User: Here is the target, a bacterial M48 family metallopeptidase: MEPAYTVRRSARARHVRLRMERDGELVVVLPEGVGEEHAERAVRELGPWVAARRRRLAEAERVLAVEPGTAPFLDERLPIRPEEGRRRVHRRGDELLVPAGPDAAAALERWYRRQARAEGQARLAEAAAALGVSHGPVSIRDQRSRWGSCASSGAISLNWRLVLAPSQVFGYVCWHEACHLVVPDHSPRFWALLESHLPGYREPRQWLRLYGTALSLPPPGP
And the starting minibinder: MEKELSELSFEEKLKMLKILINGIADEADDPDFDYEAGKDEMMDNIILIVGEDNDEEIKKAYEELRDYLRERGKDKLADALEKGYEEWKQ

Here is the predicted structure of the unmutated complex.
């Protein structure tokens, strides 16, 4: 039972390469001069991986789904209102006013980064106060697999895509980084400290492990 | 013939992981290779195939694949994998 796939060739390839696209398309890259029977064999051998990868993409789509024309923001879902001539994204009540045209995506990301900074600063201040410490400057980043960091100086970074996740998940990352102000490693002492303030921390941690890498900028309009 | 990942032994899972990582390692010969993307892909494959709840087997898979890459002269890619595992543990 072989799934459908597309074949491409690469001069640098020496082995068959299987890649799953975001839309679930399976791409098999073959070395030049290698027959397509090698693609068939690799896909057969990796059948369980192909199936599991597609299931994970479908699960992430369901978990992260929003109605068309809406933007996620923590636990909120904000209807998007494109407006001609608008340069910046603006939140008006429960709506998000967004530029109409090709600049809309960049403007939306800038708005999300502003929200991530504001939310991060507020939550980190609360966590630091509860821990009896202070933190250094907060910066907003866009890293693929890291959600936050805490330097020995106390400077903290947060990934802006966290505002696309549930509020509990954003809060977890802020607490995780704030705890590094007290315990700089991931020893049992760190986890005990985190759990003492956030006893349910395992659930948002699991959420990030399962769905974090699928967080992406929503379409800026319908 | 629908075999699920949960039905596979660790050795069968490791064999699949080696097939996947050989393709990534070929691309790493390119001086413009994106080691951050490669790191993420390698870790995503380990977590998916082994199971995100199985910290002991994830560690074993990481160690086996790291050694596999180093034995084949892919030290920079092995270093990227190590970074990915350390980040995942956070």
């Amino acid at each position: 039972m072989e799934p459908a796939y597309t074949v491409r060739r690469s001069a640098r390839a020496r082995h068959v390469r299987l890649r799953m696209e975001r839309d679930g398309e399976l791409v098999v890259v073959l070395p030049e001069g290698v027959g397509e029977e090698h693609a068939e064999r690799a896909v057969r051998e990796l059948g369980p991986w192909v199936a599991a990868r597609r299931r994970r993409l479908a699960e992430a789509e369901r978990v992260l789904a929003v109605e068309p024309g809406t933007a996620p923001f923590l636990d909120e879902r904000l209807p998007i209102r494109p407006e001609e001539g608008r340069r910046r994204v603006h939140r008006r009540g429960d709506e998000l006013l967004v530029p109409a045209g090709p600049d809309a995506a960049a403007a939306l990301e800038r708005w999300y980064r502003r929200q991530a900074r504001a939310e991060g600063q507020a939550r980190l201040a609360e966590a630091a106060a509860a821990l009896g410490v202070s933190h250094g400057p907060v910066s907003i980043r866009d890293q693929r697999s890291r959600w936050g960091s805490c330097a020995s100086s106390g400077a903290i970074s947060l990934n802006w895509r966290l505002v696309l996740a549930p509020s509990q998940v954003f809060g977890y990352v802020c607490w995780h980084e704030a705890c590094h102000l007290v315990v700089p490693d991931h020893s049992p002492r760190f986890w005990a400290l985190l759990e003492s303030h956030l006893p349910g921390y395992r659930e948002p941690r699991q959420w990030l492990r399962l769905y974090g890498t699928a967080l992406s900028l929503p379409p800026p309009g319908p | 013939m629908e075999k699920e990942l949960s039905e596979l032994s660790f050795e069968e899972k490791l064999k699949m992981l080696k097939i996947l990582i050989n393709g990534i390692a070929d691309e790493a010969d390119d001086p413009d290779f994106d080691y951050e993307a490669g790191k993420d892909e390698m870790m995503d494959n380990i977590i998916l195939i082994v199971g995100e709840d199985n910290d002991e087997e994830i560690k074993k898979a990481y160690e086996e694949l790291r050694d596999y890459l180093r034995e084949r002269g892919k030290d920079k890619l092995a270093d990227a994998l190590e970074k990915g595992y350390e980040e995942w543990k956070q």
How does it sit?

Expert: The structures and all binding outcomes here are computed from a modelled interface, not measured. The binder's first helix lays M16, I19 and L20 on a patch formed by target L46, P48 and W49, and its second helix adds L48 and I49 around target W49, A52 and R53. Binder D26 hydrogen-bonds to the target's R14–H15 loop, while binder E27 and E41 form salt bridges with target R17. This design is the first incumbent, the one each mutant is built on and compared with until it is replaced.

User: What happens with L5S, I19E, E41W and E52A?

Expert: This mutant is predicted to bind worse. I19E puts a negative charge beside target E45, a likely repulsion. E41W gives up the salt bridge to target R17, and L5S loosens packing on target P48. The alanine at binder position 52 does reach target L210.

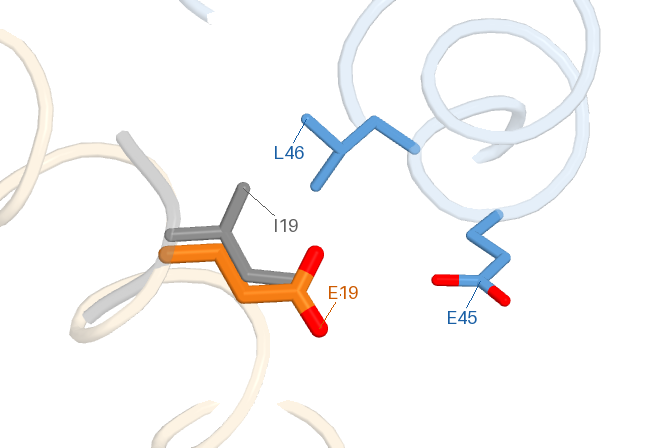
I19E beside target E45 and L46, with the old side chain gray, the new one orange and target residues blue. These views use one predicted model apiece and draw its polar contacts as dashes; the text goes by what most predictions agree on, which may be fewer bonds.

User: And E2M, D32G and Q90H?

Expert: Together they are expected to help, and this mutant becomes the incumbent. Binder M2 packs on target G47 and P48, where glutamate had no stable contact. At the other terminus, H90 trades target H186 for P188 and W191, and its backbone hydrogen-bonds to target Y201 and R202. Position 32 stays off the target. Either end could account for the gain.

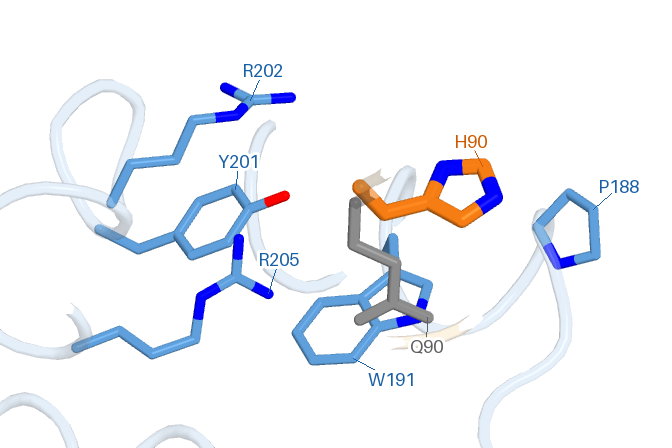
Q90H near target P188, W191, Y201 and R202, with the old binder overlaid on the new pose.

User: What about M2I, L8I, D26E and D40Q?

Expert: They are predicted to diminish binding sharply. Both isoleucines still pack on target P48. E26 keeps its hydrogen bonds to the target backbone but drops the one to the H15 side chain, and Q40 makes no lasting contact. Binder N22 also leaves target H15, so the longer acid may unsettle that region.

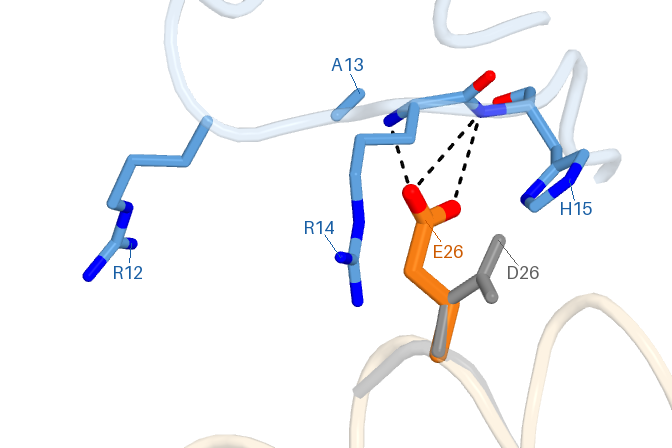
D26E at target R14 and H15, with the old binder overlaid on the new pose.

User: D30L, E36A and E41R?

Expert: These are expected to hurt. Binder L30 packs on target R12, while A36 loses a faint contact with target R146. E41R swaps an acid paired with target R17 for a like charge that makes no stable contact, plausibly the main cost.

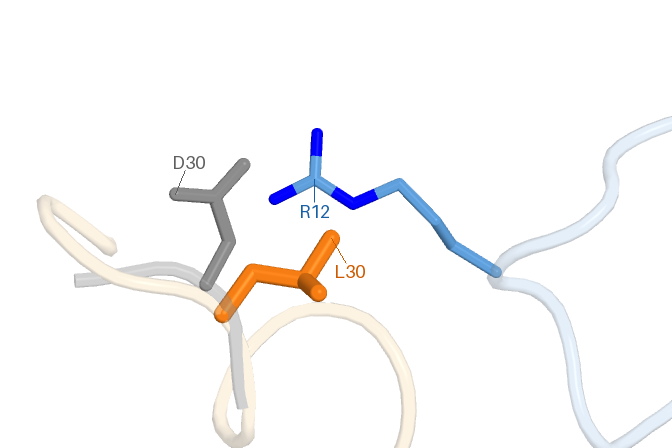
D30L beside target R12.

User: How about D30N, N54Q, E64K and K83E?

Expert: This mutant is predicted to bind better and takes over as the incumbent. Loop residue N30 hydrogen-bonds to target R12, which the aspartate only grazed. Binder D34 and E36 now engage target R146. Positions 54 and 64 stay clear of the target and E83 just brushes target H186, so no single edit can take the credit.

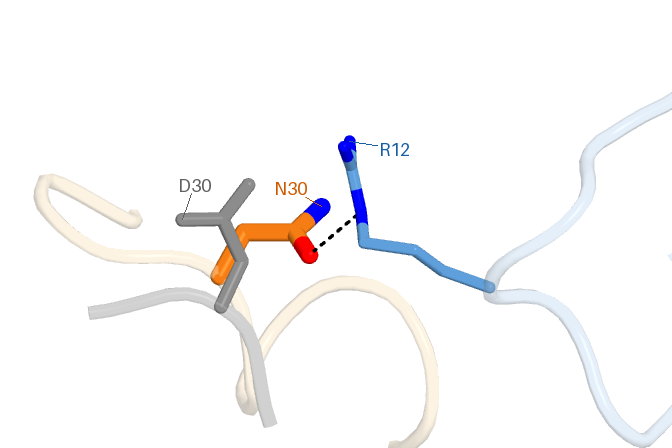
D30N beside target R12.

User: What do D26L, E27G and E36D do?

Expert: They are predicted to diminish binding. Leucine at 26 rests on target R14 but cannot make aspartate's hydrogen bonds or salt bridge, and glycine at 27 abandons target R17. A new salt bridge from binder D36 to target R146 apparently does not compensate.

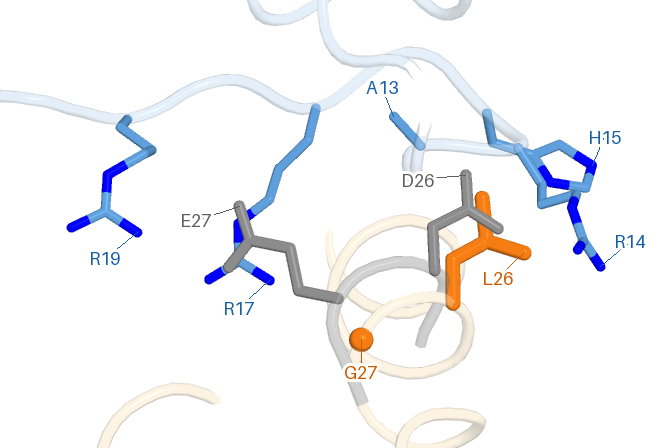
D26L and E27G facing target R14, H15 and R17.

User: M16I, G23W and D26T?

Expert: Expect these to hurt badly. Binder I16 no longer reaches target W49, and T26 hardly meets the R14–H15 loop. W23 adds packing on target R17, L18 and L46 and a hydrogen bond to the V16 backbone, but its bulk may push neighbors away: binder N22 and N30 lose target H15 and R12.

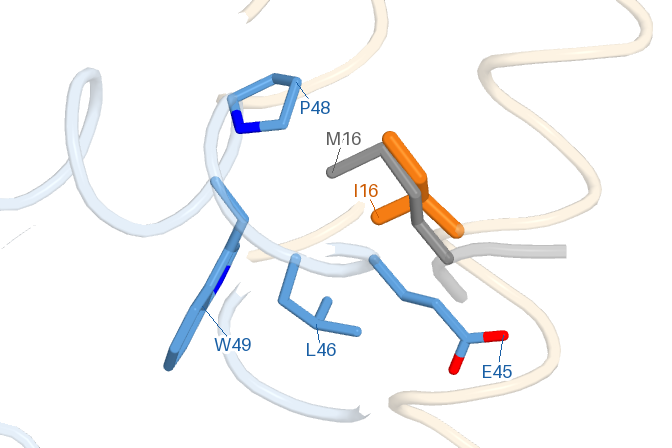
M16I against target L46, P48 and W49.

User: And G23S, I47Q, L48I and I49F?

Expert: The mutant is predicted to bind far worse. In the second helix, Q47 mostly lets go of target R209, I48 shifts from target A52 toward R56, and F49 stays on target W49. S23 presses on target R17, while binder N22 loses target H15 and D26 loses its hydrogen bond to the R14 backbone. Even serine may be crowded there.

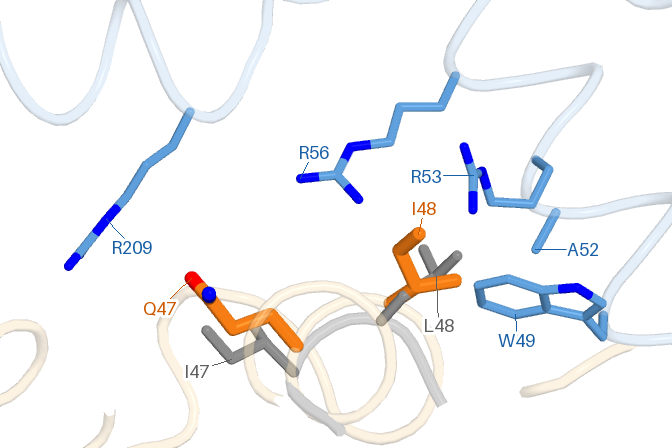
L48I and I47Q near target A52, R53, R56 and R209.

User: What about N22I, D26E, N30D and E52K?

Expert: This set is expected to hurt. Binder I22 still packs on target H15, and D30 forms a salt bridge with target R12. E26 keeps the hydrogen bonds but loses the salt bridge to target R14. E52K forfeits both target Q206 and R209, as one might expect when a lysine faces an arginine.

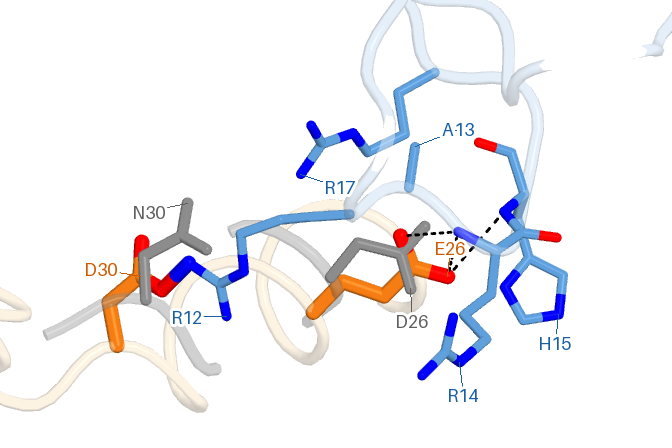
D26E and N30D along target R12, R14 and H15.

User: E27R, D34F, I47V and E87G?

Expert: Binding is predicted to diminish greatly. E27R puts like charges together at target R17, and binder E41 loses its salt bridge there too. F34 cannot pair with target R146, and the shorter V47 misses target R209. In the fourth helix, G87 keeps a backbone hydrogen bond to target R205 but has no side chain for H186 and W191.

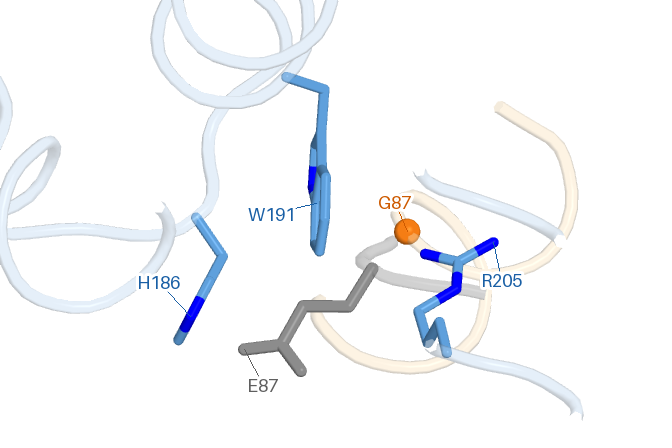
E87G near target H186, W191 and R205.

User: How do I24A, D44P and I47V fare?

Expert: They are expected to hurt severely, and the binder cannot be placed reliably, so its new contacts are unknown. In the incumbent, I24 skims target R17, D44 pairs with target R56 and R209, and I47 packs on R209. Proline removes that acid and may also disrupt the second helix.

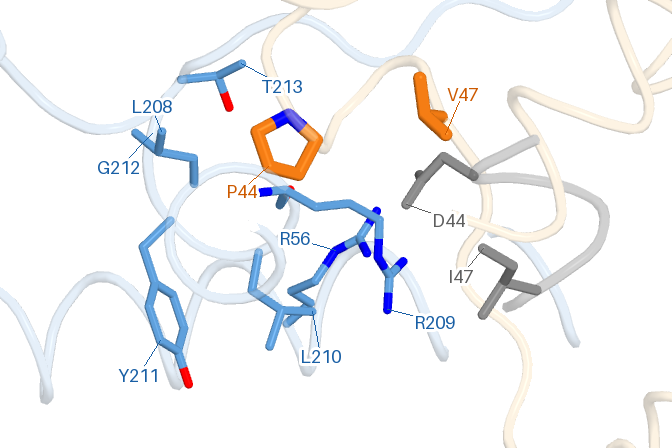
D44P and I47V near target R56 and R209, with the mutant overlaid on the earlier pose.

User: I24M, E27V, E41D and E87A?

Expert: This one is predicted to bind worse. Both acids lose their salt bridges to target R17: V27 merely packs there, and D41 is perhaps too short. M24 makes no stable contact. Binder A87 retains target W191 but loses H186.

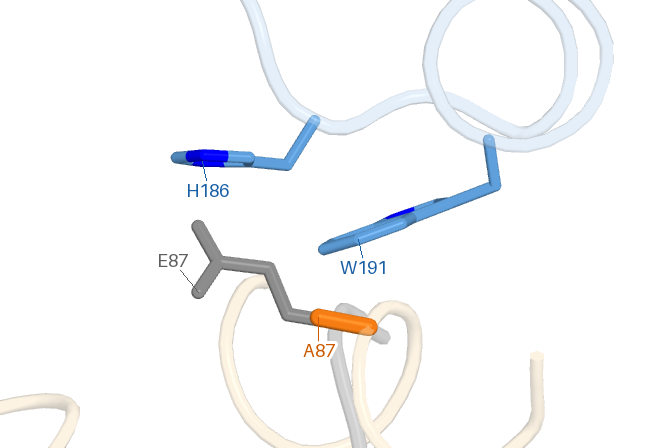
E87A beside target H186 and W191.

User: And D26Q, D34N and E52D?

Expert: These edits are predicted to diminish binding. The amides remove charge: Q26 keeps its hydrogen bonds to the target backbone but loses the R14 salt bridge, and N34 leaves target S145 and R146. Binder D52 holds target Q206 but switches from R209 to R56, while binder D44 loses its salt bridges to both.

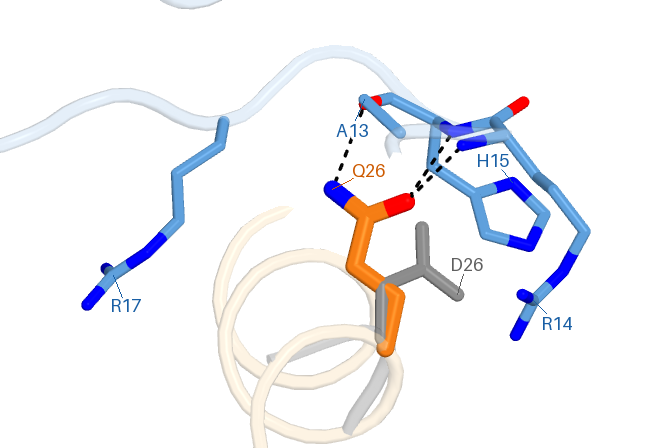
D26Q at target A13, R14 and H15, with the old binder overlaid on the new pose.

User: What about N22D, D34Q, L48V and E52R?

Expert: The mutant is predicted to bind much worse. Binder D22 stays on target H15, but Q34 offers target R146 only a hydrogen bond, and V48 slips off target A52. E52R loses target Q206 and R209, and binder D44 and I47 lose R209 too. As with lysine, a positive charge seems unsuited here.

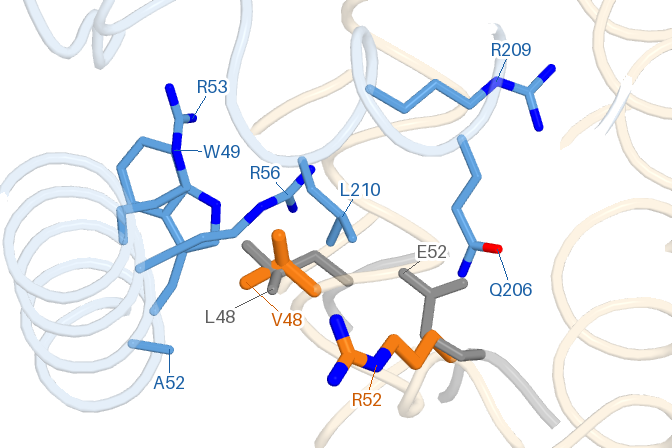
L48V and E52R near target A52, R53, Q206 and R209.

User: L20A, D44S, E83M and E87L?

Expert: They are expected to hurt considerably. The binder shifts, bringing M83 and L87 against the target around S145. Binder A20 loses target L46 and W49, and binder L8 and I19 also leave that patch. S44 hydrogen-bonds to target R53 in place of aspartate's salt bridges. Weakening those anchors may be what lets the binder slide.

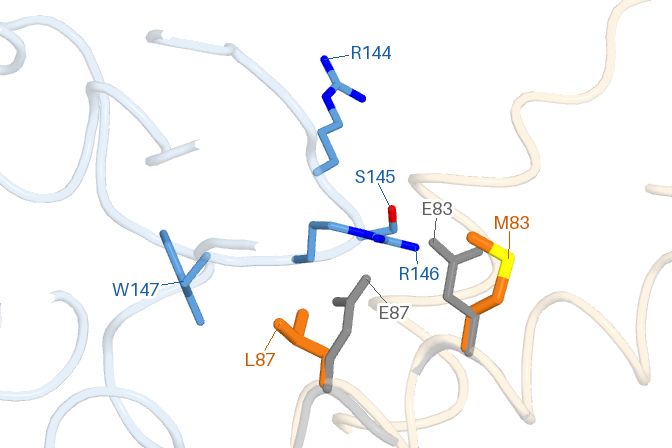
E87L and E83M near target S145, R146 and W147, with the old binder overlaid on the new pose.

User: How about E4D, I47L and E87V?

Expert: Predicted binding is about the same, and the incumbent stays. Binder D4 preserves the salt bridge to target R55, and L47 still packs on target R209. V87 loses the hydrogen bond to target H186 but keeps packing on it and W191, suggesting that this bond is dispensable.

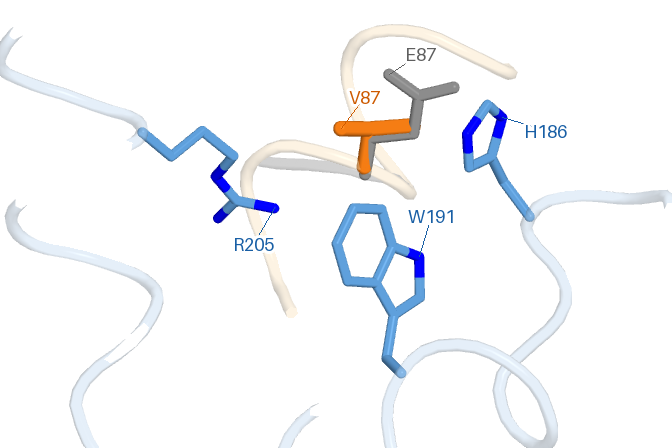
E87V beside target H186, W191 and R205.

User: M16F, G23A and D26E?

Expert: These are predicted to diminish binding substantially. Binder F16 loses target W49, as isoleucine did. A23 presses on target R17, while E26 holds target R14 but loses H15. Binder N22 leaves H15, as with the other replacements of G23, which again suggests crowding.

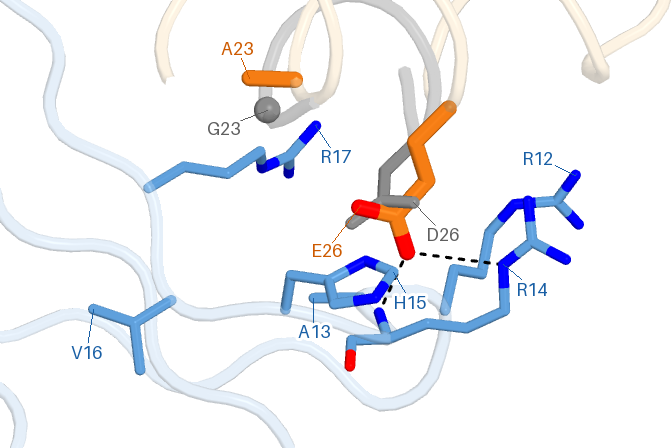
D26E and G23A along target R14, H15 and R17.

User: Which design comes out best, and what does this target want?

Expert: The incumbent carrying E2M, D30N, D32G, N54Q, E64K, K83E and Q90H is predicted to bind far better than the start, with a confidently modelled interface.

Its sequence: MMKELSELSFEEKLKMLKILINGIADEADNPGFDYEAGKDEMMDNIILIVGEDQDEEIKKAYEKLRDYLRERGKDKLADALEEGYEEWKH

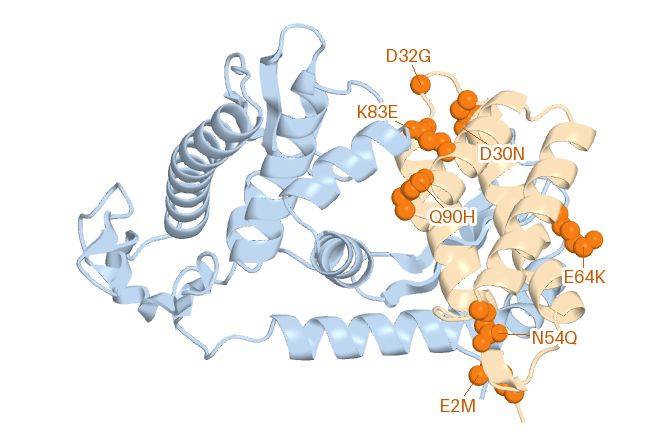
The whole final complex, with the target pale blue, the binder pale orange and side chains that differ from the start as orange spheres.

The predictions favor a nonpolar center ringed by acids, though edits always came in groups, so each preference is an inference. In the center, binder M16, I19, L20, L48 and I49 cover target L46, P48, W49 and A52. Glycine at binder position 23 seems to leave needed room.

Around it, the target's arginines call for carboxylates: binder D26 for R14, E27 and E41 for R17, D34 for R146, and D44 and E52 for R56 and R209. Aspartate seems to fit best at 26, where it also hydrogen-bonds to the target loop.

At the edges, the favored design has binder M2 on target P48, N30 on target R12, and H90 on target P188 and W191. Isoleucine or leucine serves at 47, and glutamate or valine at 87.

The predictions argue against positive charges at binder positions 27, 41 and 52, an acid at 19, any side chain at 23, shrinking L20 or L48, and proline in the second helix.